# Substitutions in a minibinder against S-adenosylmethionine decarboxylase

The target was the S-adenosylmethionine decarboxylase proenzyme from the TACK group.

Target sequence: MVPNGLGRHLIVEVWGVDPALLDDEARLREVLIEAAKRAGGRVIGVLFHKFKPQGVTGVVAIAESHISVHTWPEYGYAAIDIFTCGSHVDPWKAFEHSVDALKPKSVSVFEVKRGILPEGEKV

Starting binder sequence: GRLFEVDEDENIITLYDADGETILQLFDIEEPSEEGDYKRYEAIPLDENGEPDYNANVTVRFYERQ

Computed backbone of the complex, before any changes:
Amino acid sequence: MVPNGLGRHLIVEVWGVDPALLDDEARLREVLIEAAKRAGGRVIGVLFHKFKPQGVTGVVAIAESHISVHTWPEYGYAAIDIFTCGSHVDPWKAFEHSVDALKPKSVSVFEVKRGILPEGEKV
Amino acid sequence: GRLFEVDEDENIITLYDADGETILQLFDIEEPSEEGDYKRYEAIPLDENGEPDYNANVTVRFYERQ
């Protein structure tokens, strides 16, 4: 029996990514929107910003929570958050698409269940 | 940069801090598998005594492109 949680949060580190991809705001926006859709999320808003001299921060808001990215092209590195709520949404599908699109040399990912409710008792 | 190292002979993954030298966490490798261009490792964090620390609300995976 698996503990119930309100949300699933993937904390993702990708290394060894092509710096040009990590500085490409339009491409990253396309990747994260598609990742959200593959997870089964409904996109309700996006906010992306490209920094000088380089780097992108982006958030895709979905009805079920969000997907975000922050990149450091100078290190070939990005931090990605995939937080989803609801049984119809699978954050690992968003993860798979993101890795396929970014083609990192290495990845670490932690899935943390959020909102673990005490069970067996009434509130 | 190098944030983790895989030692298949010792069945250990070492996760490092940003300095690349300070050990943040050790993991036991459960079962490596192949997925596309990647080797995938399911990982269980080790506690202070070197024992697997199974936590039902945490799943840890590492991927290395071959």

Nothing here was measured: all structures and effects on binding are computer predictions.

## Design 1: Y38W

Predicted binding strength for the Y38W variant was lower than for the running best, here the starting binder. On the binder's fourth strand, Y38 had rested against target V99 and P104 and hydrogen bonded to the P104 backbone. Tryptophan reached further, to target K105 and V107, but lacked that bond. Although binder R65 picked up a bond to the same backbone, the tyrosine and its hydroxyl probably suited this spot better.

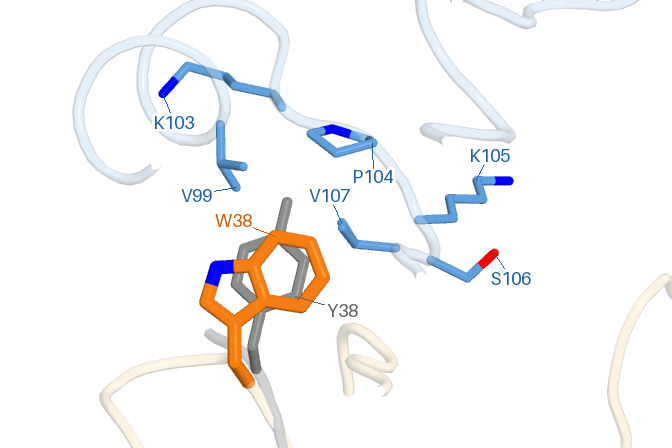
Y38W near target V99 and K103 to V107, with the old side chain gray, the new one orange and target residues blue. Dashes in these pictures mark polar contacts in a single prediction; the description keeps to bonds found in a majority of the models.

## Design 2: F27L

Compared with the running best, the binder carrying F27L showed a predicted loss of affinity. F27, on the third strand, had lain against target F110, whereas leucine made no lasting contact. Binder L15 met F110 instead, and binder F4 and N57 lost side-chain contacts with the target. Losing the pairing of aromatic rings may have been the cost.

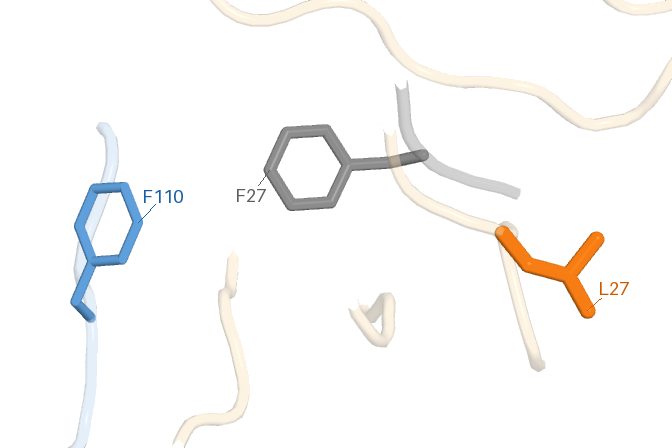
F27L beside target F110.

## Design 3: N57W and Y63R

The modeled complex suggested that N57W with Y63R greatly loosened binding versus the running best. Binder loop residue N57 had touched target K113 and I116, while Y63, on the fifth strand, had covered target F95 and V107. The variant could not be placed reliably, so its contacts were unknown. Arginine would be a poor match for that hydrophobic patch, but the bulky tryptophan could also have been responsible.

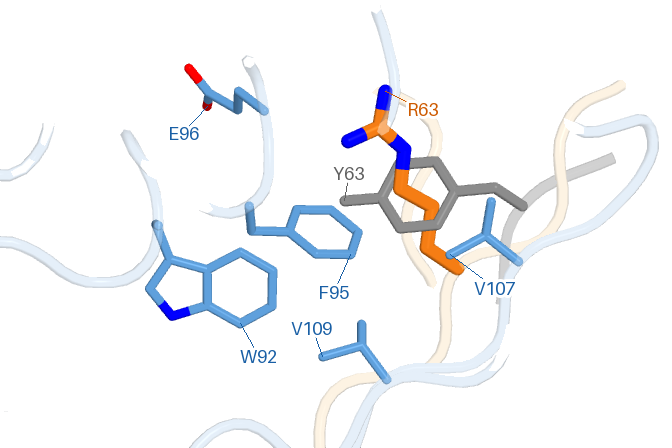
Y63R with target W92, F95, E96, V107 and V109.

## Design 4: F4L, L15F and V60A

The model estimated that F4L, L15F and V60A together sharply diminished binding. On the binder's first strand, F4 had contacted target S106, but leucine only grazed S108. On the second, F15 engaged target F110 more fully than leucine had, and on the fifth, the smaller A60 still reached that ring. Binder L3 also lost target W15. Extra contact with F110 apparently could not offset the losses, though no substitution could be singled out.

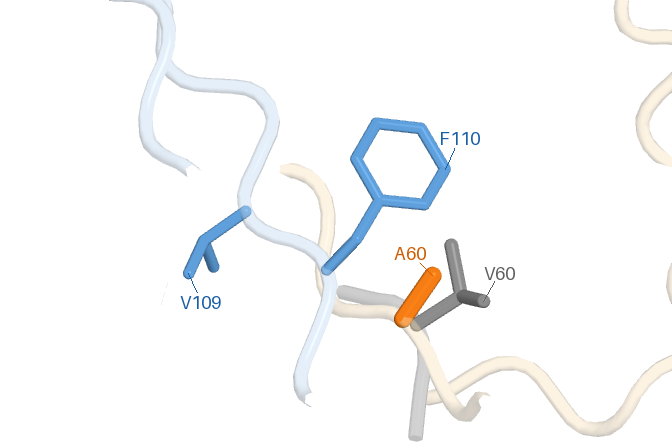
V60A beside target V109 and F110.

## Design 5: L3P

Predicted binding strength for the L3P variant was higher than for the running best. In the loop before the binder's first strand, leucine and proline both sat against target W15, so the contacts did not explain the gain. Proline restricts the backbone and often stacks well on aromatic rings, and either property may have helped. This design became the running best.

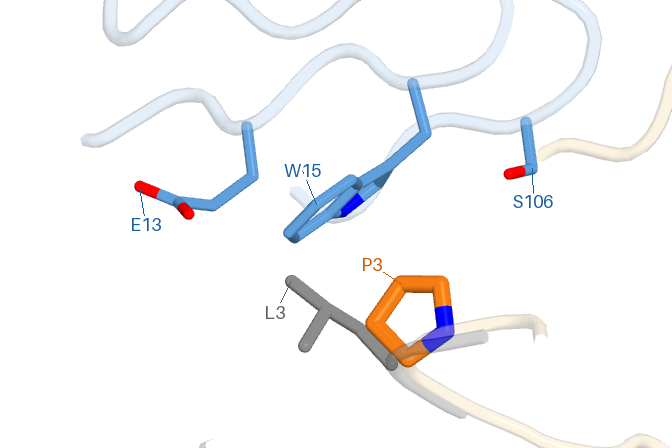
L3P with target E13, W15 and S106.

## Design 6: F27Y

Relative to the running best, the binder carrying F27Y showed a predicted loss of affinity. Tyrosine adds only a hydroxyl, yet it failed to hold phenylalanine's contact with target F110. Binder L15 and L24 met that ring instead, while binder F4 lost target S106 and V107. As with F27L, the decline accompanied a rearrangement around F110 and lost contact at F4.

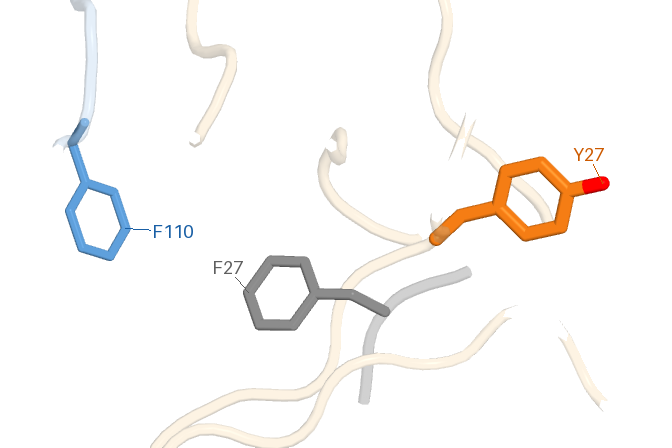
F27Y beside target F110.

## Design 7: F27Y, P32I and E64I

The modeled complex suggested that F27Y, P32I and E64I together tightened binding versus the running best. This time Y27 kept the contact with target F110. Binder position 32, on the third strand, had no stable contact before or after, and position 64, on the fifth, still only brushed target K105 and S106. Binder R2 gained target S106, and binder V58 gained F110.

Since F27Y alone had fared worse, the benefit presumably depended on one or both isoleucines, whose branched side chains favor strands. All three substitutions were carried forward.

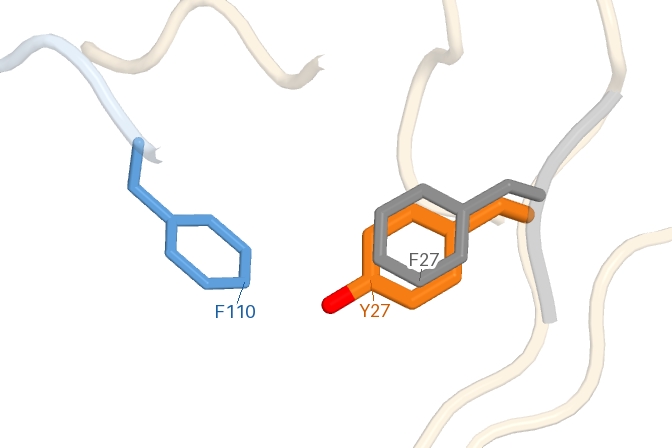
F27Y, made alongside P32I and E64I, with target F110.

## Design 8: Y27F and F62Y

The model estimated that Y27F with F62Y greatly diminished binding. The restored F27 still met target F110, and Y62, on the fifth strand, lay against target S108 as phenylalanine had. Binder F4 lost target V107 and binder V58 gained target V112, small changes for so large a drop. A poorly accommodated hydroxyl at position 62 was one possibility, but the reversal at 27 could also have mattered.

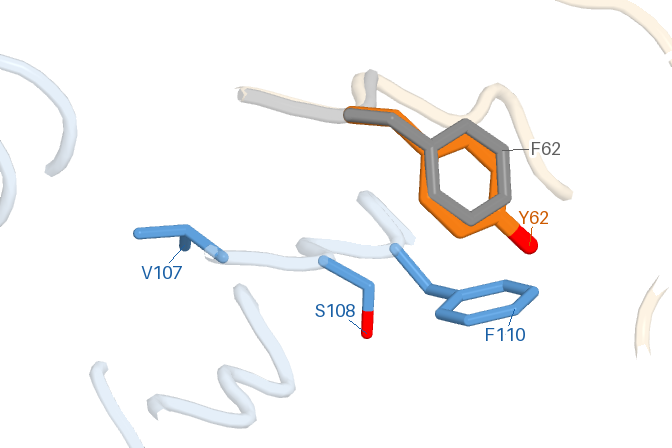
F62Y with target V107, S108 and F110.

## Design 9: F62M and R65K

Predicted binding strength for the variant with F62M and R65K was far lower than for the running best. Binder F62 had covered target S108. At the end of the same strand, R65 had lain along target K105 and hydrogen bonded to the K103 backbone. No dependable arrangement emerged for the variant. Methionine lacks a flat ring, and lysine keeps arginine's charge without its broad hydrogen-bonding group, so either could have weakened this strand's hold.

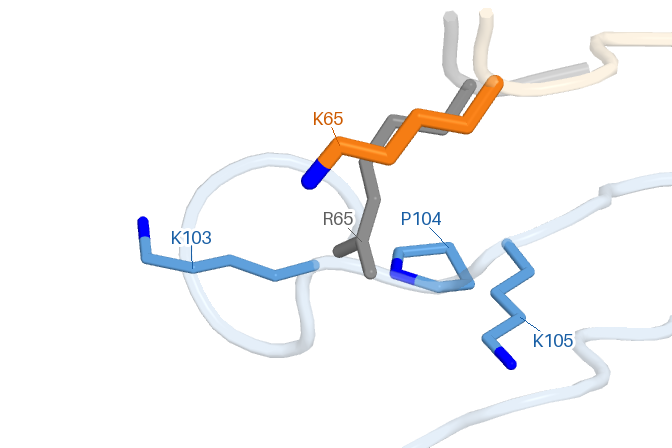
R65K beside target K103, P104 and K105.

## Design 10: Y63K

Against the running best, the binder carrying Y63K showed a large predicted loss of affinity. Lysine retained tyrosine's contacts with target F95 and V107 and its backbone hydrogen bond with V107, and it added a salt bridge to target E96. A thin, flexible chain probably covered the hydrophobic patch less well than a ring, and an exposed salt bridge often contributes little because water competes for both charges.

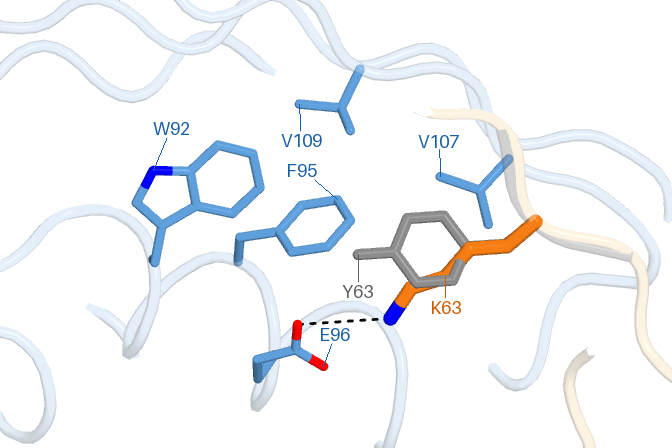
Y63K with target W92, F95, E96, V107 and V109.

## Design 11: F4L, R61Q and R65I

The model suggested that F4L, R61Q and R65I together greatly loosened binding versus the running best. Binder F4 had touched target S106 and V107, R61 on the fifth strand had rested on target W92, and R65 had bonded to the target K103 backbone. The variant's position was too uncertain to read contacts from. Arginine can stack on tryptophan through a cation–π interaction that glutamine cannot supply, but this was just one possible loss among several.

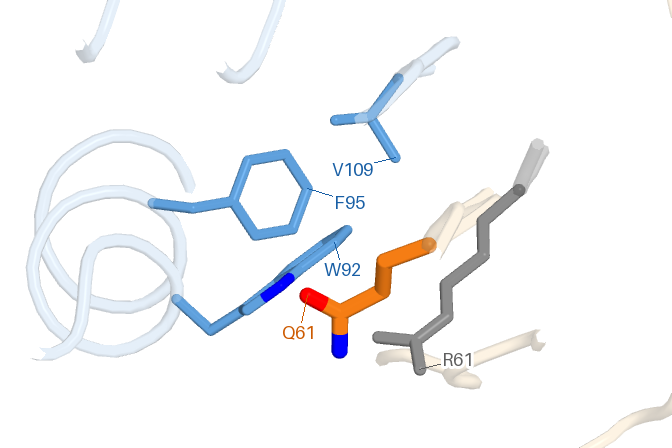
R61Q with target W92, F95 and V109.

## Design 12: F4M and Y63I

The model estimated that F4M with Y63I sharply diminished binding. The substitutions removed the binder rings that had met target S106 and V107 (F4) and target F95 and V107 (Y63), and no trustworthy complex resulted. Both replacements were hydrophobic, which hinted that ring shape mattered at one or both sites.

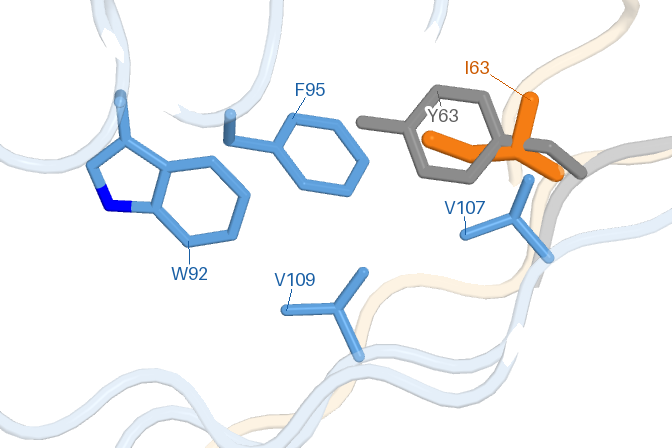
Y63I with target W92, F95, V107 and V109.

## Design 13: V58E and R65V

Predicted binding strength for the variant with V58E and R65V was far lower than for the running best. Binder loop residue V58 had sat against target F110, whereas glutamate only skimmed F110, E111 and V112. V65 kept arginine's contact and backbone pairing with target K105 but lost the hydrogen bond to K103. That loss, or the new charge beside a hydrophobic ring, could have caused the drop.

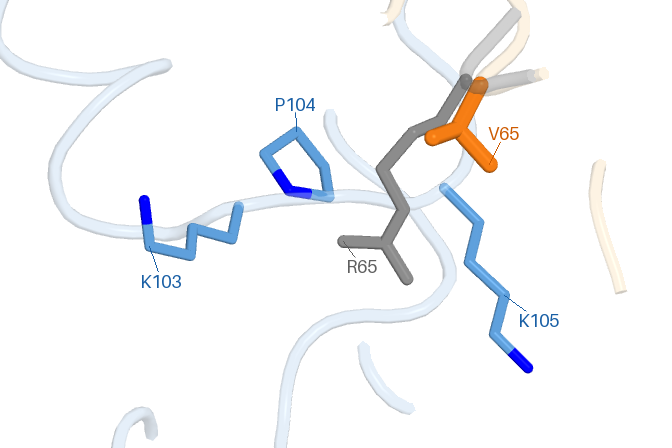
R65V beside target K103, P104 and K105.

## Design 14: Y54E and T59E

Compared with the running best, the binder carrying Y54E and T59E showed a predicted gain in affinity. Binder loop position 54 had no persistent target contact either way. On the fifth strand, E59 kept threonine's backbone bond with target E111 and also reached target M1 and V2, touching both and hydrogen bonding to their backbone. This hold on the target's N-terminus plausibly outweighed the like charge of nearby E111, although Y54E may have contributed. Both substitutions were carried forward.

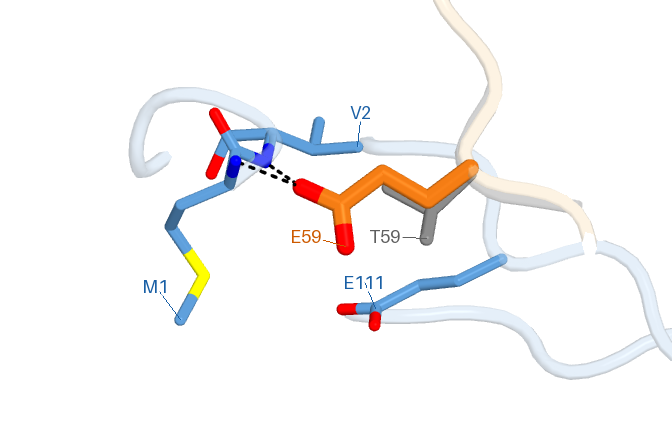
T59E with target M1, V2 and E111.

## Design 15: I64M

The modeled complex suggested that I64M greatly loosened binding versus the running best. Binder I64 had only light contact with target K105 and S106, and methionine kept just the touch on K105. Further off, binder R2 and F4 both lost target W15, which they had reached in the running best. The branched isoleucine may therefore have acted indirectly, steadying the binder's sheet.

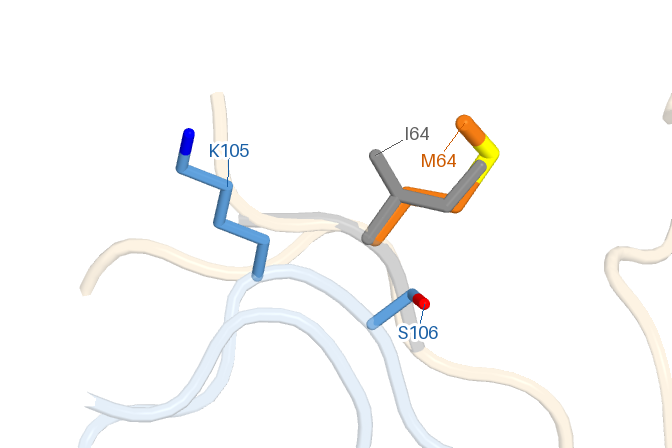
I64M beside target K105 and S106.

## Design 16: F4V, Y27A and R61N

The model estimated that F4V, Y27A and R61N together greatly diminished binding. Each shortened a binder side chain that had met a target ring: F4 at W15, Y27 at F110 and R61 at W92. The variant could not be positioned with confidence. Lost coverage of those rings was a likely reason, though the individual costs could not be separated.

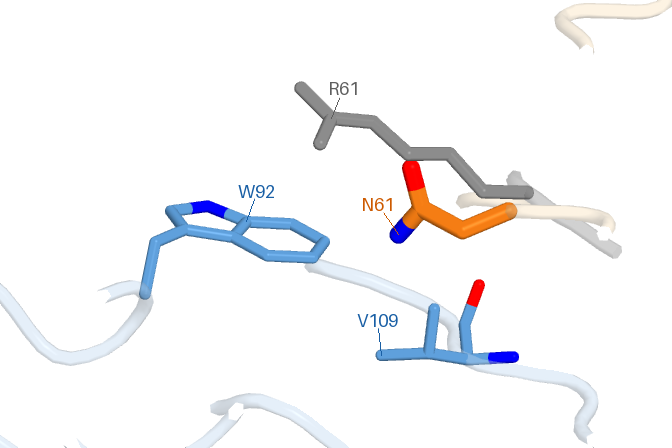
R61N with target W92 and V109, the variant laid onto the earlier design's pose.

## The resulting binder

Design 14 was the best overall, carrying L3P, F27Y, P32I, Y54E, T59E and E64I. Its interface was modeled with confidence, and its predicted binding was far better than the starting binder's.

Final binder sequence: GRPFEVDEDENIITLYDADGETILQLYDIEEISEEGDYKRYEAIPLDENGEPDENANVEVRFYIRQ

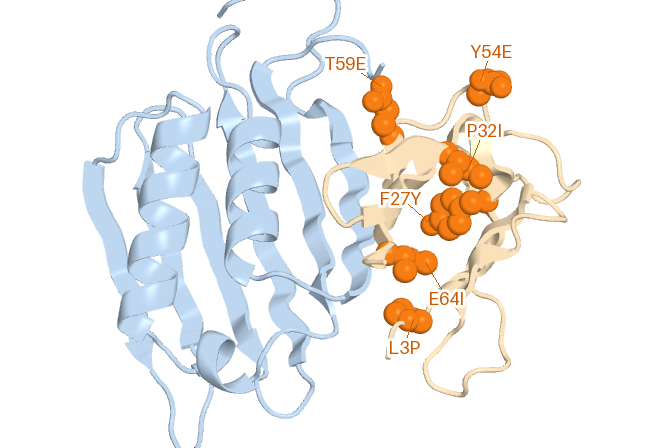
The whole final complex, with the target pale blue, the binder pale orange and side chains that differ from the start as orange spheres.

## What this target wants from a binder

The predictions favored a strand that paired with the target's own, through backbone hydrogen bonds from binder positions 59, 61, 63 and 65 to target E111, V109, V107 and K105.

Around that strand, they favored covering the target's hydrophobic side chains. Single substitutions supported tyrosine at binder 63 over target F95 and V107, tyrosine at 38 by target V99 and P104, and proline at 3 against target W15. Target F110 was best met by a ring at binder 27, flanked by V58 and V60, with tyrosine succeeding only alongside I32 and I64. Isoleucine at 64 was preferred to methionine despite little direct contact.

Support for other binder residues came only from combined substitutions: F4 by target W15, F62 over S108, R61 on W92, R65 bonding to K103, and E59 reaching M1 and V2.

The predictions argued against shrinking the binder's interface rings, replacing its arginines at 61 and 65, or trading hydrophobic coverage for a charge, even one that formed a salt bridge.